User: Which surface of the cupin 2 conserved barrel domain protein from Dethiosulfovibrio does this nanobody cover?

Target: MKDLFVDYSGVRPRLDNGDMVQKVLARGGKLMLAETAFPKKGAVLPDHSHDHEQVTYMVKGRLLFSVEGVRREIGPGDSVYIPANAVHGARVLEDGTVAVDAFTPQREDFLE

Starting nanobody: EVQLVESGGGLVQAGGSLRLSCVASGITIRGRELAWYRQPPGNERDWVATITRKNIRYADSVKGRFTVSRDNAKNTLYLQMNSLEPEDTATYYCWDEAYSIWGQGTLVTVSS

Predicted complex (target, then binder):
């Protein structure tokens, strides 16, 4: 009940490491929404995989995104589906790039 | 506070084997998304393998020769490398996705 609405201004980063700032937004049950901001172009999110299915939605900026070796530039309004255990990664093409990721199930590792 | 420390690298002749270790502190490795990467001399860091709660994925170049495992009691991730080839020469790193934290790396040199 109390956790249904997330006021963005009160959200603190779960990760802030100079290359990216990540915030967990609304979540519950089998769903989680997270925001990742990349301050500087040239940052690399290494190729990786996880059991969670993921959809990425581009809010701002531009990424060179890869899923299982297929590479595409994505920009504002674009989205990408990442199947469970698919290898994916990204290179940041513009300063101030922002993406939102939906995961199912929740990324419990983001809550520790 | 979260640290990953690789060890077990060294010089080995082609056809030989090595087992690398990645000891974690500040996190519990049970069920986490953890990965091995390698950086050949003069090249970029390449994905080698990922272990998740449910699955293990390998890069095509190492499939059948390398095996990832974890020992939850020792909080340690392993990479067993068999049938080593000179092309496997690299600094090997472990990586935790949730915190985007790398170990310091351990050098493997495979002589012909």
């Amino acid at each position: 009940m109390k956790d249904l609405f997330v006021d963005y201004s009160g959200v603190r980063p779960r990760l802030d490491n100079g290359d990216m700032v990540q915030k967990v937004l609304a979540r519950g049950g089998k769903l989680m929404l997270a925001e990742t901001a990349f301050p500087k172009k040239g940052a690399v999110l290494p190729d990786h995989s996880h059991d969670h299915e993921q959809v990425t939605y581009m809010v701002k900026g531009r990424l060179l995104f890869s899923v299982e070796g297929v590479r595409r530039e994505i920009g504002p309004g674009d989205s990408v589906y990442i199947p469970a255990n698919a290898v994916h990664g990204a290179r940041v093409l513009e300063d101030g790039t922002v993406a939102v990721d939906a995961f199912t199930p929740q990324r419990e590792d983001f809550l520790e | 506070e979260v640290q990953l420390v690789e060890s077990g690298g060294g010089l080995v002749q082609a056809g030989g084997s090595l087992r690398l270790s990645c000891v974690a502190s500040g996190i519990t490795i049970r069920g986490r998304e953890l990965a091995w990467y390698r950086q050949p001399p003069g090249n970029e860091r390449d994905w080698v393998a990922t272990i998740t709660r449910k699955n293990i994925r390998y890069a095509d170049s190492v499939k059948g020769r390398f095996t990832v495992s974890r020992d939850n009691a020792k909080n340690t991730l392993y990479l067993q490398m068999n049938s080593l080839e000179p092309e496997d020469t690299a600094t090997y790193y472990c990586w935790d996705e949730a915190y985007s934290i790398w170990g310091q790396g351990t050098l493997v040199t495979v002589s012909s």

Expert: Mainly the target's loop from Pro46 to Asp51, along with Asn85, Val87 and charged residues including Glu68, Arg107 and Asp109. Numbering runs sequentially along each chain, without an antibody scheme. All structures and binding outcomes here are computed, with no measurements behind them.

User: The binder's Arg57 salt-bridges target Glu68, and its Glu97 salt-bridges target Arg107. After mutating arginine 57 to leucine and glutamate 97 to arginine, does binding go down?

Expert: Yes, predicted binding falls sharply, and no reliable pose emerges. Losing both bridges and placing two arginines together could each contribute.

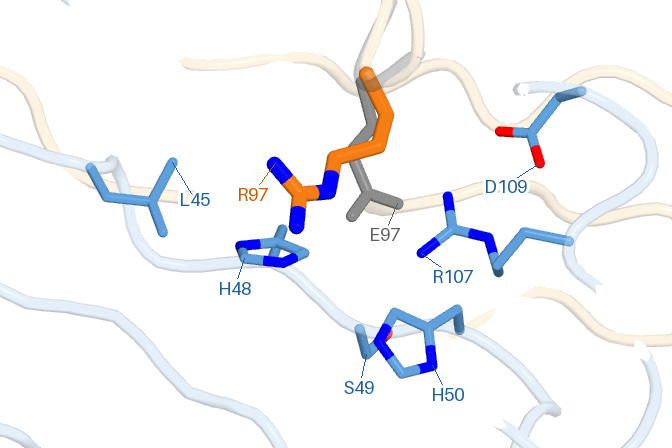
Glutamate 97 to arginine, with the old side chain gray, the new one orange, and target residues including His48 and Arg107 blue. Here and below, any dashes link polar atoms that lie close in one sampled model; the text counts only contacts that most of the models share.

User: The binder's Thr50 grazes target Ser49, while its Thr52 rests on target His50 and hydrogen-bonds to Asp51. Threonine 50 to histidine with threonine 52 to alanine: good idea or bad?

Expert: Bad idea; predicted binding drops. The binder's placement is uncertain, though alanine's missing hydroxyl or histidine's bulk may matter.

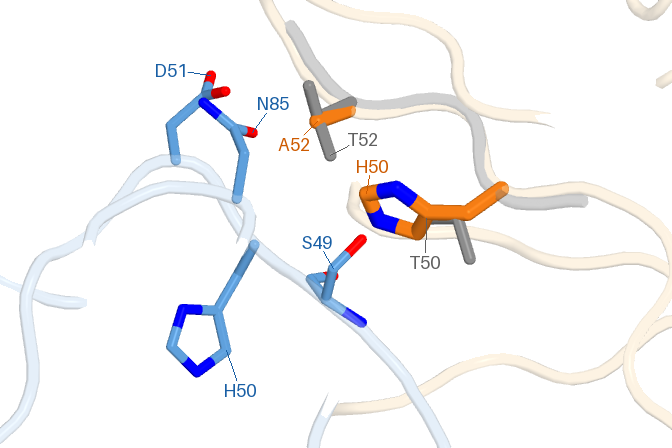
Threonine 50 to histidine and threonine 52 to alanine, near target Ser49, His50 and Asp51.

User: Were the binder to carry just threonine 52 to tryptophan at that same contact, how would it fare?

Expert: Far worse than the working design, by prediction. No dependable complex forms, perhaps because the large ring cannot fit where threonine does.

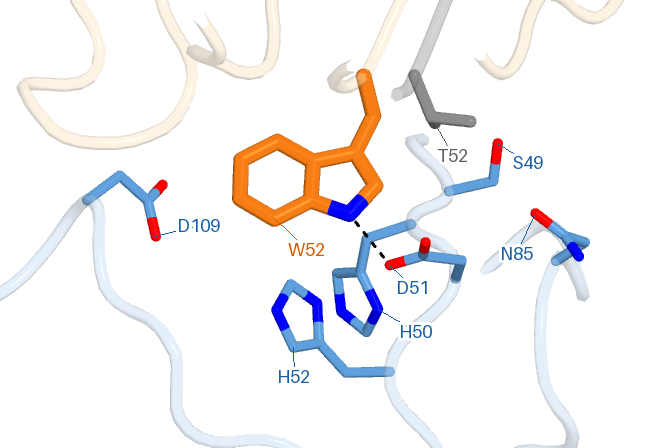
Threonine 52 to tryptophan, beside target His50 and Asp51.

User: Glu33 in CDR1 lies against target His50, near Asp109, and Ser100 in CDR3 brushes target Leu15, Asn17 and Met20. How would glutamate 33 to lysine with serine 100 to proline change engagement?

Expert: It greatly weakens modelled engagement, leaving the pose unresolved. Lysine may fit poorly, or proline may distort CDR3.

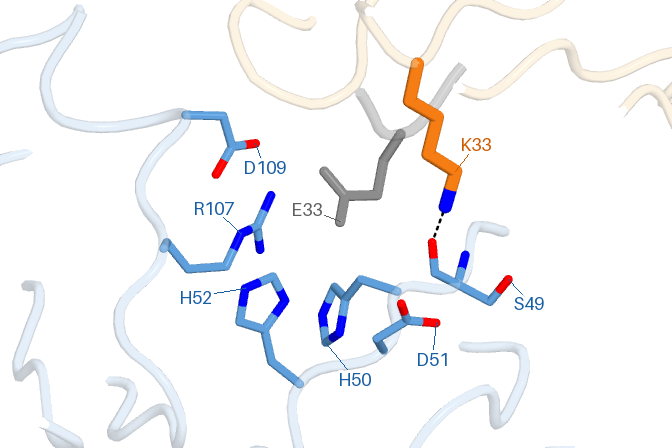
Glutamate 33 to lysine, near target His50 and Asp109.

User: The backbone of binder Arg53 hydrogen-bonds to target Asp51. After arginine 53 to lysine, plus threonine 50 to glutamate beside target Ser49, does binding fall?

Expert: Yes, it is predicted to fall. The new glutamate hydrogen-bonds to target Ser49, but the lysine hardly reaches Asp51, and packing against target His50, Asn85 and Val87 disappears. The local gain seems to come with a poorer overall fit.

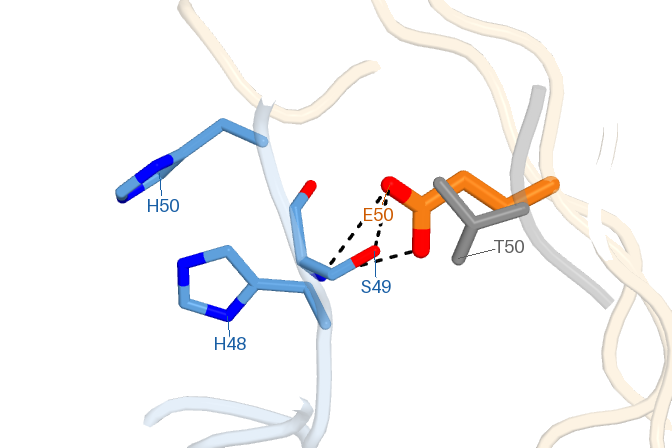
Threonine 50 to glutamate, beside target Ser49.

User: Binder Glu97 touches and hydrogen-bonds to target His48, and pairs with Arg107 near Asp109. Glutamate 97 to glutamine: good idea or bad?

Expert: Neither, really. Predicted binding holds steady, so the starting sequence remains the working design. Glutamine still touches target His48 and hydrogen-bonds to Arg107 and the Ser49 backbone. Relief from repulsion by Asp109 may offset the lost salt bridge.

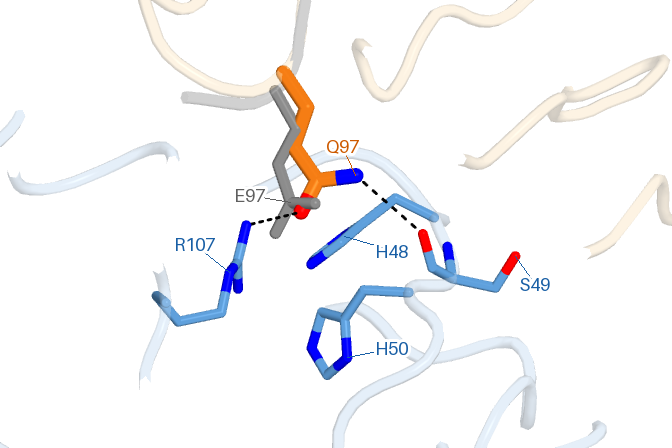
Glutamate 97 to glutamine, with target His48, Ser49 and Arg107.

User: Trp95 in CDR3 lies against target Pro46 and His48. How would a variant fare with tryptophan 95 to asparagine, plus serine 100 to phenylalanine beside target Leu15?

Expert: It is expected to fare much worse, with no trustworthy pose. Losing tryptophan's broad surface is a plausible cause, but phenylalanine could also crowd the interface.

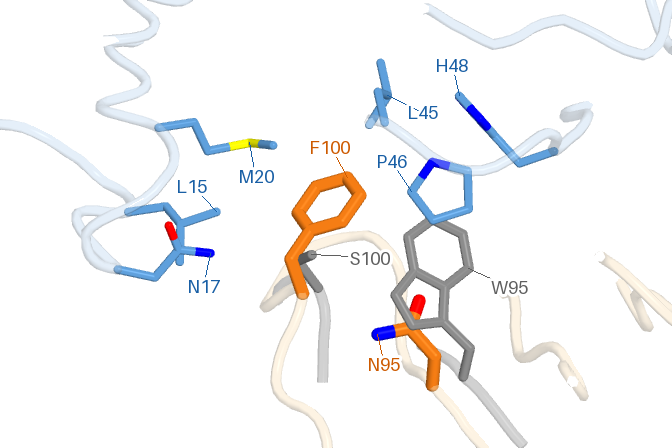
Tryptophan 95 to asparagine and serine 100 to phenylalanine, near target Leu15, Pro46 and His48.

User: The binder's Arg32 pairs with target Glu112, and its Arg57 with target Glu68. How would arginine 32 to isoleucine with arginine 57 to glutamine change engagement?

Expert: It weakens computed engagement severely, and the binder finds no clear placement. Neither replacement can form a salt bridge, suggesting that at least one of those pairs matters.

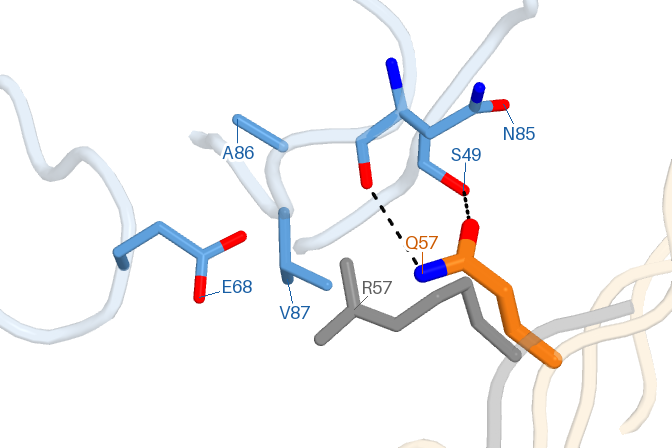
Arginine 57 to glutamine, near target Glu68 and Asn85.

User: After serine 100 to leucine alone, at the light contact with target Leu15, Asn17 and Met20, does binding go down?

Expert: Yes, predicted binding declines. Leucine nestles against target Leu15, Met20 and Leu45, and binder Glu33 gains a hydrogen bond to the target's Asp51 backbone. However, packing against target His50, Asn85 and Val87 is lost, so leucine may shift the whole binder.

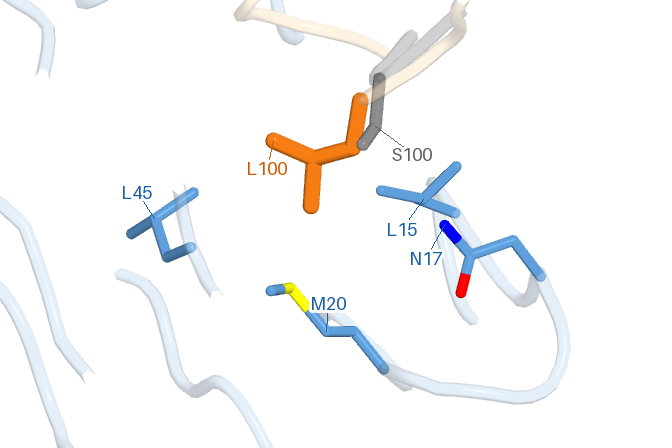
Serine 100 to leucine, among target Leu15, Met20 and Leu45.

User: Glutamate 97 to glutamine at the contact with target His48 and Arg107, plus serine 100 to histidine beside target Met20: good idea or bad?

Expert: Good idea; predicted affinity rises, and this variant becomes the working design. Glutamine again hydrogen-bonds to target Ser49 and Arg107, while histidine meets Leu15 and Met20 without leucine's losses elsewhere. Since glutamine alone is neutral, histidine probably supplies the gain, though it may need that partner.

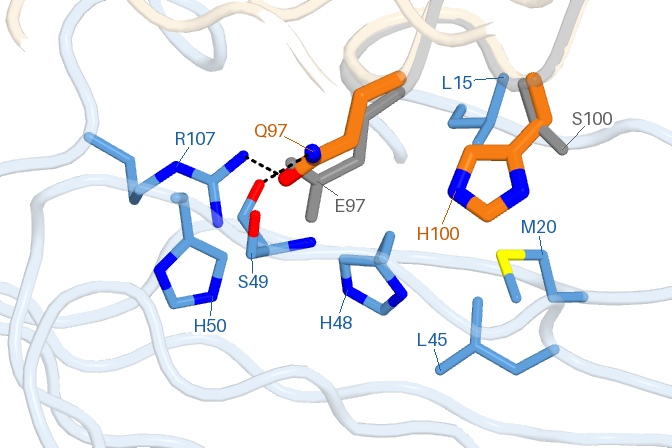
Glutamate 97 to glutamine and serine 100 to histidine, with target Leu15, Met20, His48 and Arg107.

User: Binder Glu33 now touches target His50 near both Asp51 and Asp109. Were the binder to carry glutamate 33 to arginine, how would it fare?

Expert: Far worse than the working design in the predictions, with no settled pose. Despite the neighbouring acids, arginine may be too long, or be repelled by target Arg107.

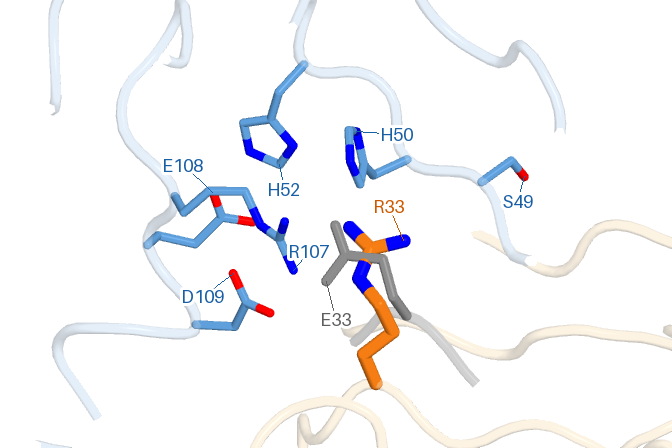
Glutamate 33 to arginine, near target His50, Arg107 and Asp109.

User: In CDR2, Lys54 holds target Asp51 through packing and a backbone hydrogen bond, and the binder's Arg57 bonds to target Glu68 and Asn85. How would lysine 54 to asparagine with arginine 57 to leucine change engagement?

Expert: It weakens predicted engagement greatly. Asparagine adds a hydrogen bond to target Asp51, leucine touches Asn85, and binder Asn55 gains a hydrogen bond to that same residue. These probably cannot replace arginine's salt bridge and hydrogen bond, although neither mutation is tested alone.

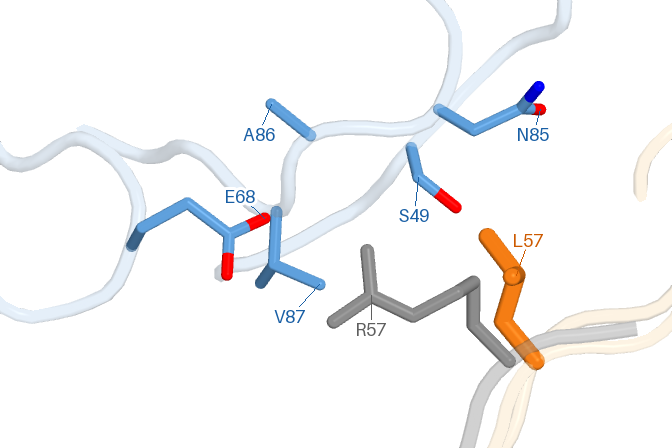
Arginine 57 to leucine, near target Glu68 and Asn85.

User: Binder Ala98 touches target Asp109, and its backbone hydrogen-bonds to target Arg14. After alanine 98 to valine, plus threonine 52 to aspartate against target His50 and Asp51, does binding drop?

Expert: Yes, modelled binding drops steeply, with no credible pose. Aspartate may repel target Asp51, and valine may crowd a close backbone contact.

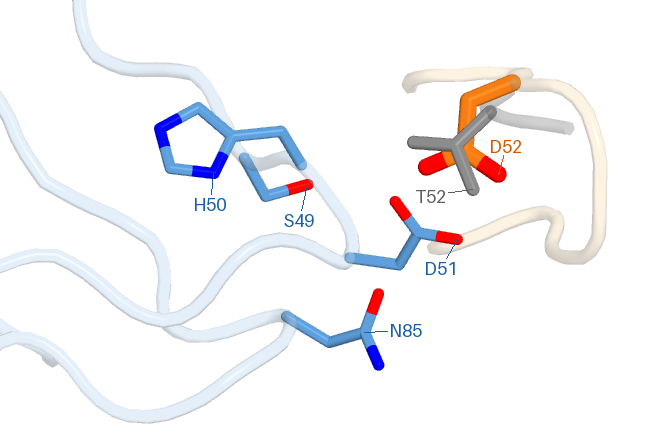
Threonine 52 to aspartate, beside target His50 and Asp51.

User: Glutamate 33 to isoleucine, where the binder meets target His50 near Asp51 and Asp109: good idea or bad?

Expert: Good idea; predicted affinity rises greatly, and the mutation joins the working design. Isoleucine keeps the packing against target His50. It likely removes repulsion from the two aspartates without introducing a long, positive side chain like lysine or arginine.

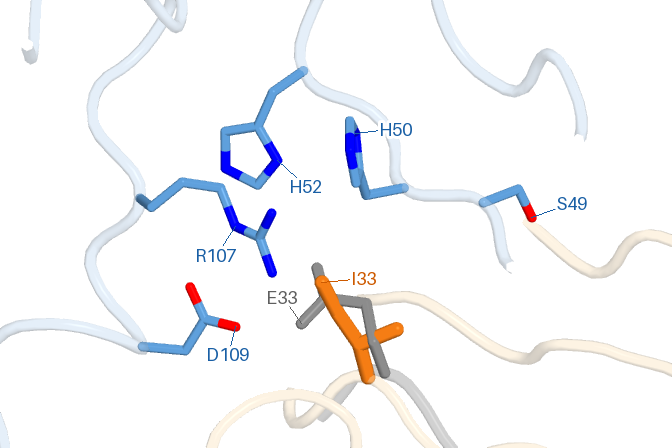
Glutamate 33 to isoleucine, near target His50 and Asp109.

User: Were the binder to carry threonine 50 to tyrosine, at its glancing contact with target Ser49, how would it fare?

Expert: It is predicted to fare far worse. Tyrosine touches target His48 and hydrogen-bonds to the backbone there and at Asp47, but binder Asp46 now approaches target Asp47. The bulky ring may force a less favorable seating that brings these acids together.

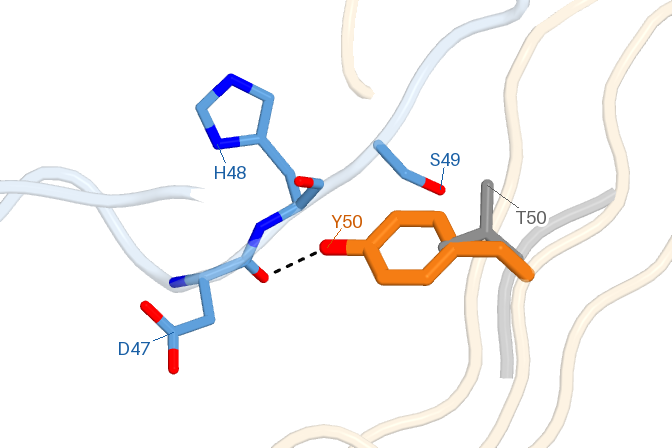
Threonine 50 to tyrosine, with target Asp47, His48 and Ser49.

User: The binder's Ile33 rests on target His50, and its Lys54 on target Asp51. How would isoleucine 33 to proline with lysine 54 to asparagine change engagement?

Expert: It weakens computed engagement. Proline touches target Asp109 instead of His50, and asparagine adds a hydrogen bond to target Asp51, against which binder Thr52 no longer packs. The lost packing may outweigh that bond, with either mutation responsible.

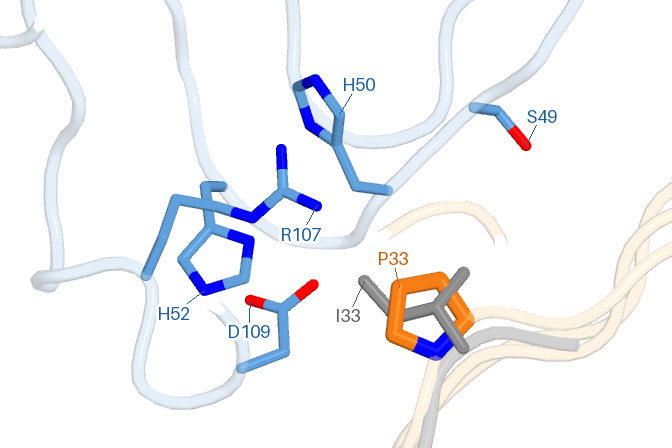
Isoleucine 33 to proline, near target His50 and Asp109.

User: Binder His100 sits against target Leu15 and Met20. After histidine 100 to tyrosine, does binding go down?

Expert: Yes, predicted binding decreases. Tyrosine keeps both contacts and adds target Pro46, so the contacts do not explain the loss.

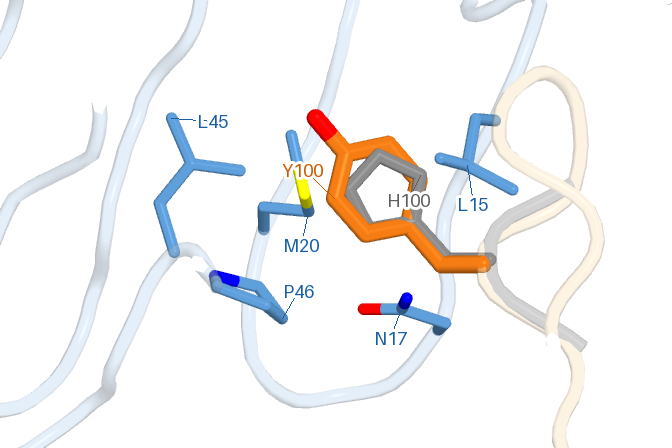
Histidine 100 to tyrosine, among target Leu15, Met20 and Pro46.

User: Which design comes out best overall?

Expert: The one combining glutamate 33 to isoleucine, glutamate 97 to glutamine and serine 100 to histidine. It is predicted to bind far better than the start, with a confidently modelled interface.

Final nanobody: EVQLVESGGGLVQAGGSLRLSCVASGITIRGRILAWYRQPPGNERDWVATITRKNIRYADSVKGRFTVSRDNAKNTLYLQMNSLEPEDTATYYCWDQAYHIWGQGTLVTVSS

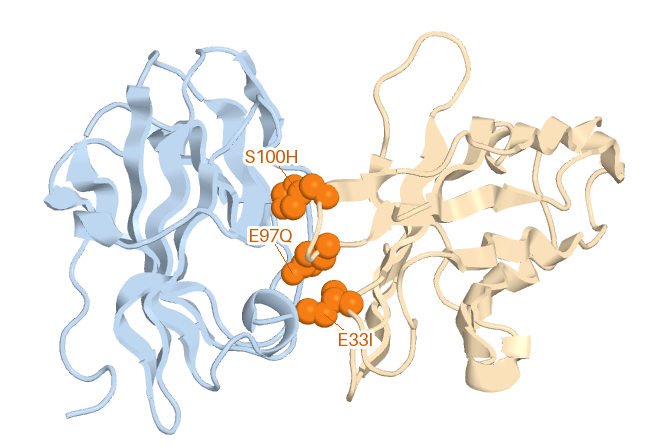
The whole final complex, with the target pale blue, the binder pale orange and the mutated side chains as orange spheres.

User: What does this target want from a binder?

Expert: The predictions favor uncharged, well-fitting side chains: hydrophobic Ile33 against target His50, and His100 against target Leu15 and Met20, accompanied by the binder's polar Gln97 at target Ser49 and Arg107.

They also favor keeping the binder's small, hydrogen-bonding Thr52 and, judging from paired mutations, its Arg32 and Arg57 salt bridges and compact Ala98. The binder's aromatic Tyr37, Trp95 and Trp102 cover target Pro46, while its Trp47 covers target Val87.

They disfavor larger residues at binder positions 50 and 52, charge at 33, and leucine or tyrosine at 100. Extra contacts are not expected to help when they disturb the fit elsewhere.